Q: What surface of the target does this binder cover?

A: The binder, an antibody Fv, lies across ribosome-binding factor A from Alphaproteobacteria, covering a helix near the N-terminus, neighbouring strands and a helical stretch toward the C-terminus. All structures and binding effects here come from computation rather than measurement.

Q: These are the sequences, numbered sequentially along each chain rather than by an antibody scheme.

Target: MNKQRSGREASQRQLRVGEVLRQRLSDVLHRFDFEPKALKRATLTVTEVRISPDLRRATAFVMPLGGDNAAAIVTLLNQEVPRLKKPVLSGLHLKYAPDFSFRVDDSFDRAAEMDDLLAQNDVQRDLSQDEKDG

Starting design: VH: EVQLVQSGAEVKKPGESLKISCKGSGYPFEVSFVGWVRQMPGKGLEWMGMIFIANSKARYSPSFQGQVTISADKSITTAYLQWSSLKASDTAMYYCARGENLYRSYIFDPWGQGTLVTVSS VL: DIVMTQTPLSSPVTLGQPASISCRSSQSLRLSPITNLLSWLQQRPGQPPRLLIYKALILASGVPDRFSGSGAGTDFTLKISRVEAEDVGVYYCMQTYQLPYTFGGGTKVEIK

Folding the sequences together gives this model.
Amino acid sequence: MNKQRSGREASQRQLRVGEVLRQRLSDVLHRFDFEPKALKRATLTVTEVRISPDLRRATAFVMPLGGDNAAAIVTLLNQEVPRLKKPVLSGLHLKYAPDFSFRVDDSFDRAAEMDDLLAQNDVQRDLSQDEKDG
Amino acid sequence: EVQLVQSGAEVKKPGESLKISCKGSGYPFEVSFVGWVRQMPGKGLEWMGMIFIANSKARYSPSFQGQVTISADKSITTAYLQWSSLKASDTAMYYCARGENLYRSYIFDPWGQGTLVTVSS
Amino acid sequence: DIVMTQTPLSSPVTLGQPASISCRSSQSLRLSPITNLLSWLQQRPGQPPRLLIYKALILASGVPDRFSGSGAGTDFTLKISRVEAEDVGVYYCMQTYQLPYTFGGGTKVEIK
């Protein structure tokens, strides 16, 4: 077996499943009737869903825009996970219902091992500095 | 339902001003971009620029810098494309598209229905 | 500017048969080892563009699975496994790797 090919195929499958979950989660979070005021006021952008190789764990990265700080918003979101599972996973063709959790989009600390992070920042159009420019 | 609805077709003369609109609904408008694309008659698609709604900051393709103004009013979930002085060469179909902010990237979906602008003497 | 070159310019296809559209970029669109910032759009006659594929291989919501995307770096392919009547239109690739964003010249798919 070609080890590099097998690893690439698994990574593409994780990417595809992650993007399906991201799309679904974006829809659900936009429409969901949250109780906490901080969640009602927040505008939530799901920027990535990373899924484990066995497709059993999913981490949803969110960028909240609103009154409260991002860490507080994500803490509240994680308390809502039991209510979010059904709307997010309904109708998907997954072997398992993944356990999912939310994290703040802190792309420099989470997206890369430290070496890759620094290189990607130089190329990626200064996203950390003026991404919200346009 | 997520959608963008554009203002109606326009018939103008060279030298006149024009402001066309793109109203978004069914999604969090303020955390998105609105991009503008030109399609000249019988031609392909050309990127004009985009605006990030939350801070109203626009970025333009070099070919359109100084030729148009992109703006937004987030209180009515509407983005605008504006000319101060139209030319006959501005005759085209103009589309808006929602830019969704992903991890270090963007995608544009959905697209508005288009606004046909005809500029002739 | 990144130049996007599509082939063929026109693709007449018998109903139920596959279609394949190529897009080549003048520089790499790779964001990471498996992520490429290339989208495919469909424009049916008289309609606005519609997102079909993003990140080279991901189906947009509501797009039927007879559409698929592949490729990386500078070479990308859109495939329709069995062309249906509603697939008539012009298909564009679009890069969102760097400003200004640019499109391929389009490929017209039609029923022969």

What happens on changing VL Ile58 to Arg?

A: Computed binding goes down sharply. In CDR-L2, the isoleucine rests against target Leu15, Arg16 and Glu19. The mutant has no reliable pose, but a long, positive side chain probably suits neither the leucine nor the arginine beside it.

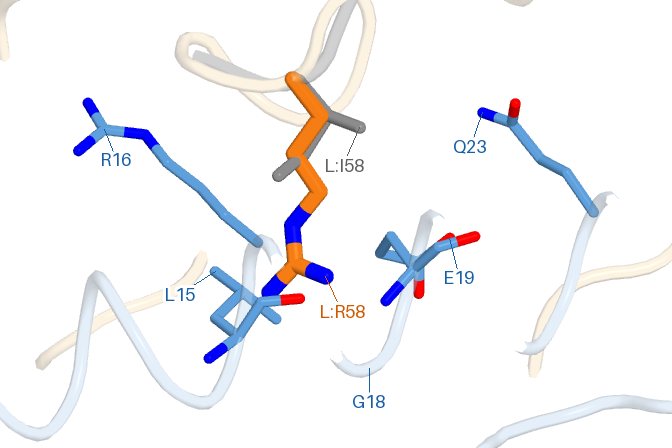
VL Ile58 to Arg, overlaid on the parent's pose, with the old side chain gray, the new one orange and target Leu15, Arg16 and Glu19 blue. These views use one predicted model apiece and draw its polar contacts as dashes; the text goes by what most predictions agree on, which may be fewer bonds.

Q: How about VL Leu57 to Ile?

A: It brings a predicted gain and joins the parent sequence, the best design so far. Leucine at this CDR-L2 position touches target Gln12 and Arg16; isoleucine keeps both and adds Leu15 as the pose shifts. Branching nearer the backbone may fit this helix more snugly.

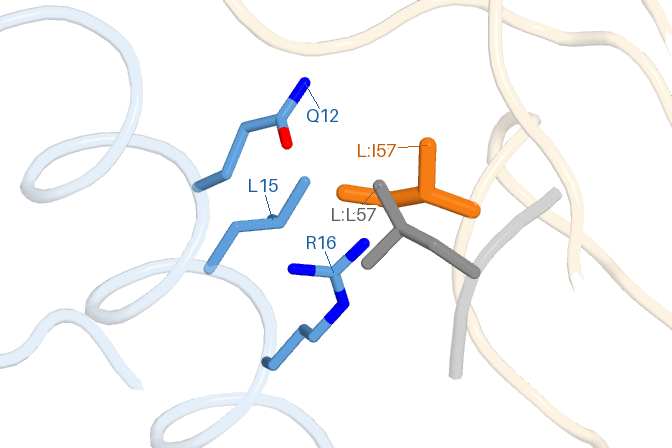
VL Leu57 to Ile, beside target Gln12, Leu15 and Arg16.

Q: And VH Phe33 to Ile together with VH Arg59 to Phe?

A: Computed binding holds about level, so neither is kept. Position 33 in CDR-H1 has no stable contact either way. In CDR-H2, phenylalanine extends the arginine's contact with target Leu118 to Met114 and Leu117, and the shifted pose adds packing elsewhere. Why this brings no benefit is unclear.

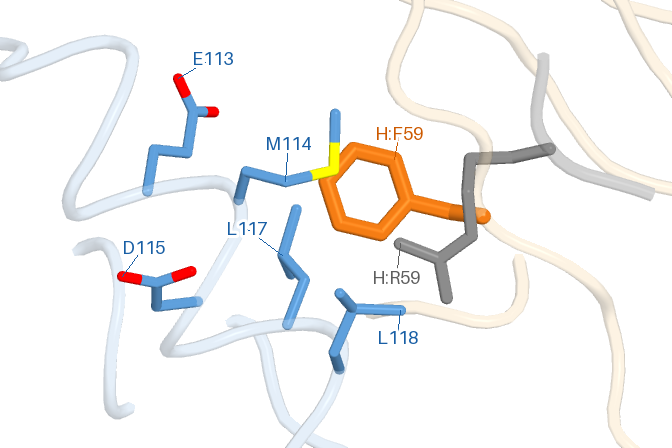
VH Arg59 to Phe, near target Met114, Leu117 and Leu118.

Q: What does VL Leu37 to Asn do?

A: It causes a large predicted loss, and the mutant cannot be placed with confidence. This CDR-L1 leucine has no lasting target contact, so the contacts offer no explanation. Its nonpolar bulk may support the antibody's own loops.

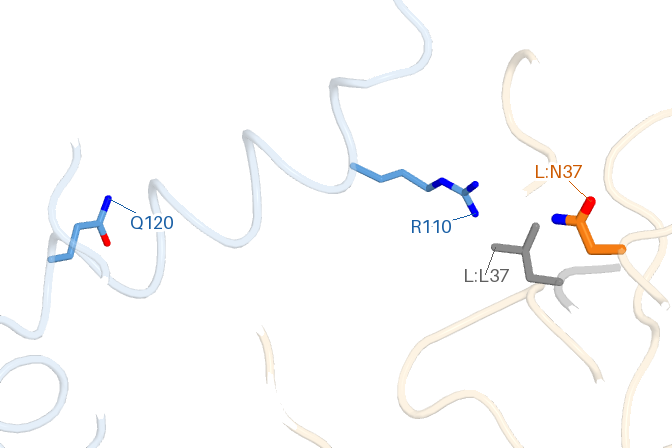
VL Leu37 to Asn, with target Arg110 and Gln120.

Q: How does VH Asn55 to Arg fare?

A: It roughly ties with the parent sequence in silico and is set aside. The CDR-H2 asparagine only grazes target Asp116, while the longer arginine reaches Phe108 and forms a salt bridge with Asp109. The pose moves and VL Lys55 loses its packing against target Glu19, possibly cancelling the benefit.

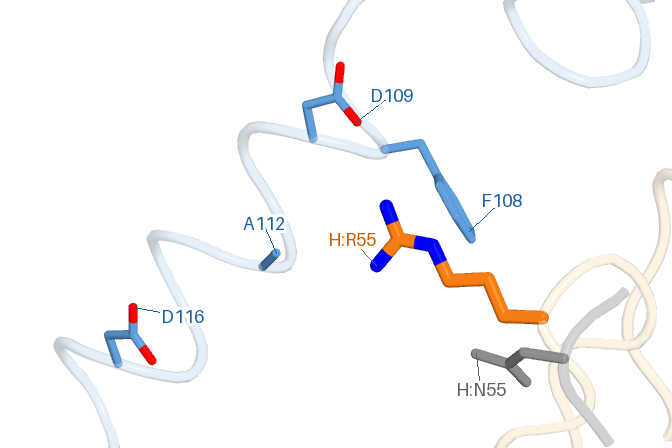
VH Asn55 to Arg, near target Phe108, Asp109 and Asp116.

Q: What about VL Leu31 to Phe?

A: This mutant underperforms in silico. The CDR-L1 leucine touches target Val123, whereas the ring finds no stable partner, perhaps being too bulky. In the altered pose, VH Tyr103 gains target Arg50 and Phe61, but VL Lys55 stops packing against target Glu19.

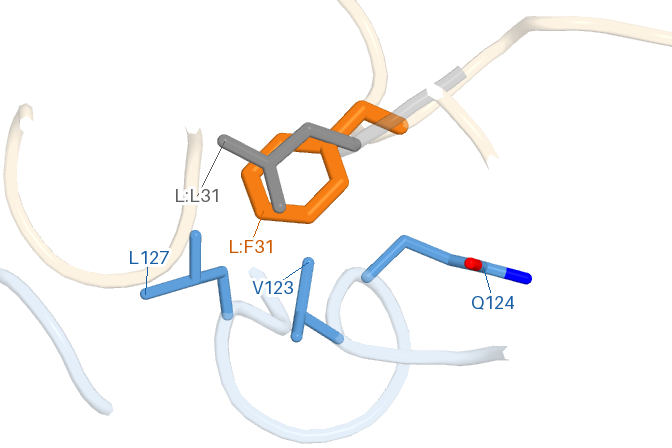
VL Leu31 to Phe, with target Val123, Gln124 and Leu127.

Q: Suppose VH Glu100 to Thr is combined with VL Tyr101 to His?

A: Computed binding falls steeply, leaving no dependable pose. The CDR-H3 glutamate forms a salt bridge with target Arg22, which a short, neutral threonine cannot replace. The CDR-L3 tyrosine has no consistent target contact but could matter structurally, so either change may contribute.

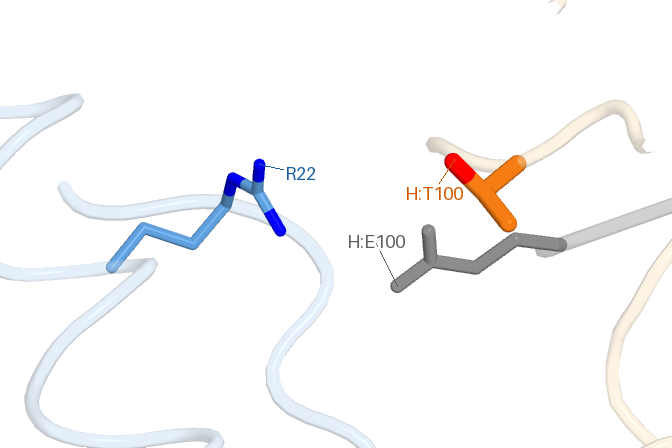
VH Glu100 to Thr, beside target Arg22.

Q: And VH Gly26 to Arg with VL Tyr54 to Ser?

A: The predicted loss is large, and no trustworthy pose emerges. The framework tyrosine hydrogen-bonds to target Glu19, Arg22 and Gln23, a reach that serine probably lacks. The CDR-H1 glycine has no firm contact in the parent sequence, though replacing it could strain the loop. The two effects cannot be separated.

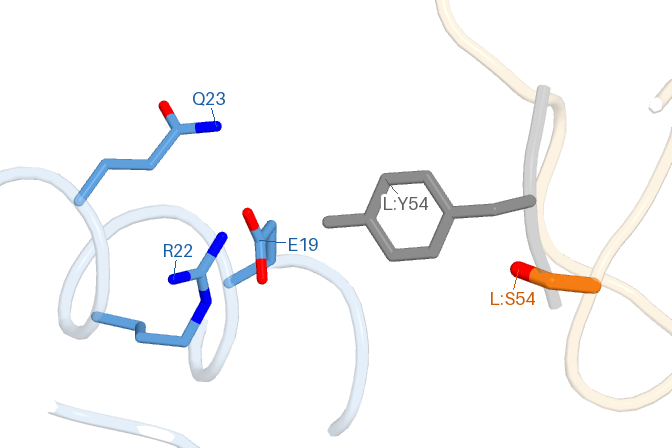
VL Tyr54 to Ser, with target Glu19, Arg22 and Gln23.

Q: What comes of VL Ile57 to Glu?

A: It underperforms heavily in silico, so isoleucine stays. In a shifted pose, glutamate still touches target Gln12 and Leu15, adds a hydrogen bond to Gln12 and trades packing against Arg16 for a salt bridge. That looks favorable, but stripping water from a charged group may cost more than these bonds repay.

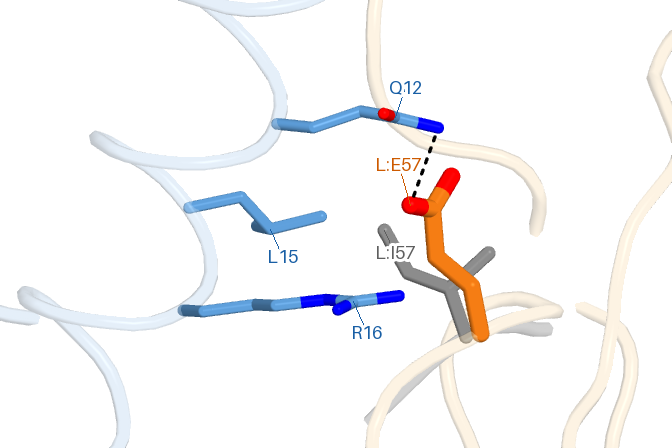
VL Ile57 to Glu, beside target Gln12, Leu15 and Arg16.

Q: How about VL Leu99 to Ile?

A: Predicted binding is essentially unchanged, and leucine is retained. This CDR-L3 position loses its contact with target Leu118 as the pose adjusts, suggesting that the contact contributes little here.

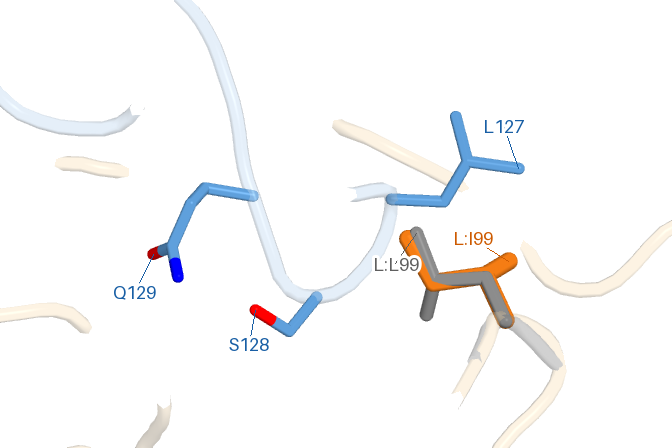
VL Leu99 to Ile, with the parent overlaid on the mutant's pose, near target Leu127, Ser128 and Gln129.

Q: What about VH Arg104 to His plus VH Tyr106 to Val?

A: Computed binding goes up, and both CDR-H3 changes enter the parent sequence. Position 104 swaps a salt bridge with target Asp126 for packing against Ser107, while position 106 gives up a faint touch on target Leu117. As the pose shifts, a hydrogen bond forms between VH Tyr103 and target Arg50, and the one between VL Tyr54 and target Arg22 disappears. Smaller side chains may let the loop settle better, but neither change can be credited alone.

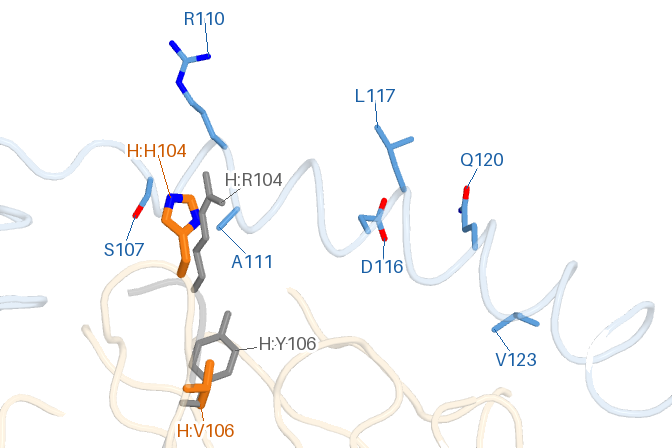
VH Arg104 to His and VH Tyr106 to Val, with target residues including Ser107 and Leu117.

Q: And VH Pro28 to Leu paired with VH Glu100 to Thr?

A: The result is a predicted loss. Despite a shifted pose, CDR-H1 position 28 touches target His30 before and after, while threonine forfeits the salt bridge to target Arg22. Both mutants carrying this threonine lose ground, which implicates the bridge without isolating it.

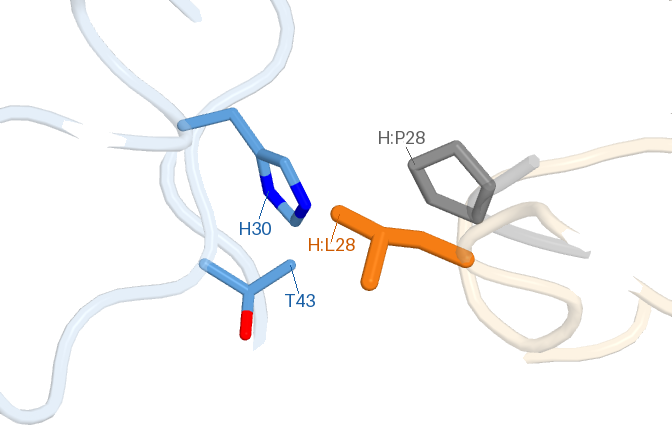
VH Pro28 to Leu, near target His30 and Thr43.

Q: What does VH Asn101 to Pro do?

A: It outperforms the parent sequence in silico and is carried forward. The CDR-H3 asparagine merely brushes target Thr45, Thr47 and Met63, whereas proline sits against Met63 and Phe108. Its nonpolar ring plausibly suits that patch and stiffens the loop. The gain comes even though the new pose breaks VH Tyr103's hydrogen bond to target Arg50 and puts VL Lys55 near the similarly charged target Arg22.

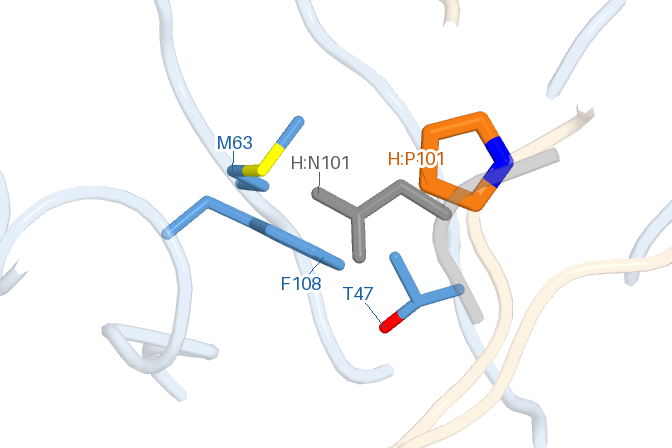
VH Asn101 to Pro, with target Thr47, Met63 and Phe108.

Q: How do VH Phe33 to Gln and VL Ile58 to Asn fare together?

A: Computed binding drops a long way, with no convincing pose. In the parent sequence, the phenylalanine now meets target Phe108, and the isoleucine lies along target Leu15, Arg16 and Glu19. Polar amides could weaken either patch of packing, or both.

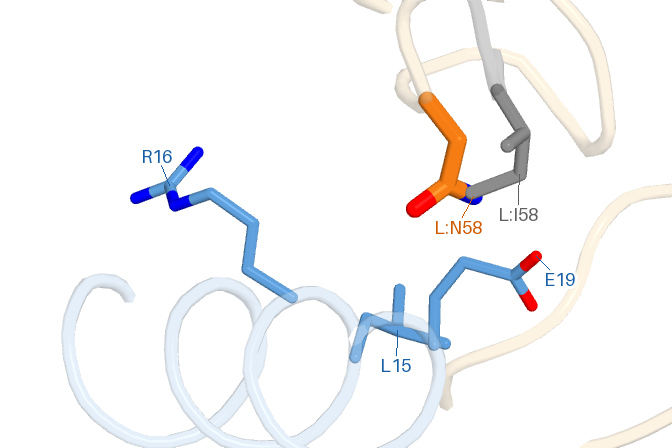
VL Ile58 to Asn, beside target Leu15, Arg16 and Glu19.

Q: What about VH Leu102 to Trp?

A: A large predicted loss follows. The CDR-H3 leucine leans on target Arg22, while tryptophan also touches Glu19, Thr47 and Glu48. The added contacts do not explain the result, though the big ring may crowd these polar groups.

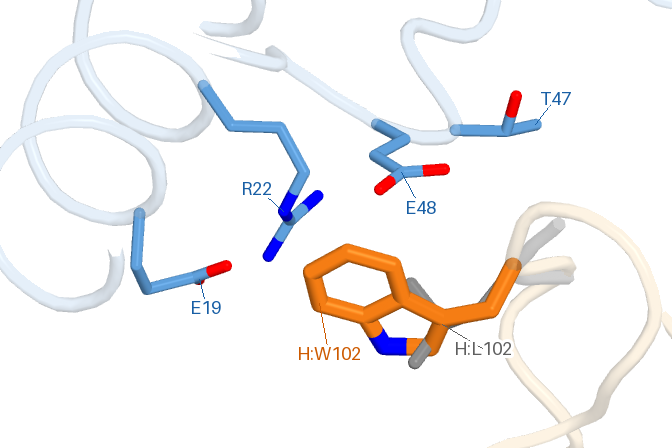
VH Leu102 to Trp, among target Glu19, Arg22, Thr47 and Glu48.

Q: And VH Tyr103 to His?

A: The mutant performs about equally in silico, so tyrosine stays in CDR-H3. Histidine keeps the backbone hydrogen bond to target Thr47 and the packing against Glu48, Phe61 and Asp105. It loses packing against Thr47 and Arg50 but hydrogen-bonds to Asp105. With the pose shifted, VH His104 gains a backbone hydrogen bond to target Ser107, and VL Lys55 loses packing against target Glu19. These trades appear to balance.

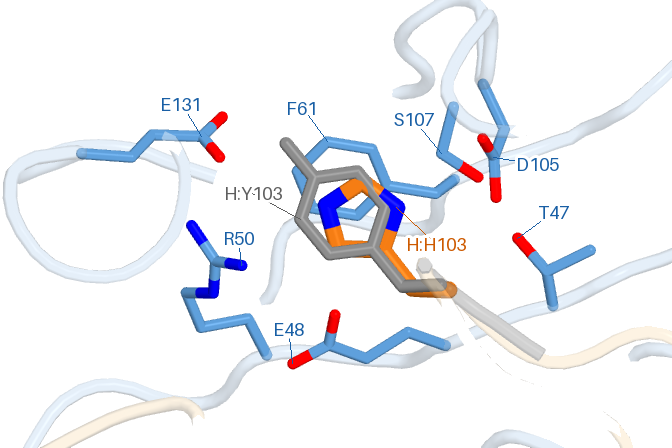
VH Tyr103 to His, with target Thr47, Glu48, Arg50, Phe61 and Asp105.

Q: Which design comes out best overall?

A: The one carrying VL Leu57 to Ile, VH Asn101 to Pro, VH Arg104 to His and VH Tyr106 to Val. It far outperforms the start in silico, with moderate confidence in its predicted interface.

Its sequence: VH: EVQLVQSGAEVKKPGESLKISCKGSGYPFEVSFVGWVRQMPGKGLEWMGMIFIANSKARYSPSFQGQVTISADKSITTAYLQWSSLKASDTAMYYCARGEPLYHSVIFDPWGQGTLVTVSS VL: DIVMTQTPLSSPVTLGQPASISCRSSQSLRLSPITNLLSWLQQRPGQPPRLLIYKAIILASGVPDRFSGSGAGTDFTLKISRVEAEDVGVYYCMQTYQLPYTFGGGTKVEIK

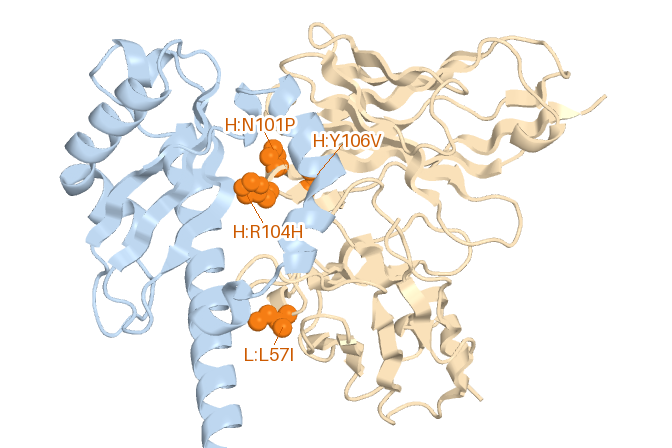
The whole final complex, with the target pale blue, the binder pale orange and side chains that differ from the start as orange spheres.

Q: So what does this target want from a binder?

A: Along the target helix from Gln12 to Gln23, the predictions favor branched, nonpolar side chains at VL 57 and 58, with isoleucine the best of those tried. Polar partners sit alongside: VL Lys55 for target Glu19, VL Tyr54 for target Glu19 and Gln23, and VH Glu100 for target Arg22, although none is tested alone.

Around the strands, they favor VH Pro101 against target Met63 and Phe108, and tyrosine or histidine at VH 103, its backbone bonded to target Thr47. They also prefer the smaller histidine and valine pair at VH 104 and 106.

They disfavor arginine at VL 58, glutamate at VL 57, large rings at VH 102 or VL 31, and asparagine in place of VL Leu37. On this surface, close fit appears to matter more to predicted binding than simply adding contacts or salt bridges.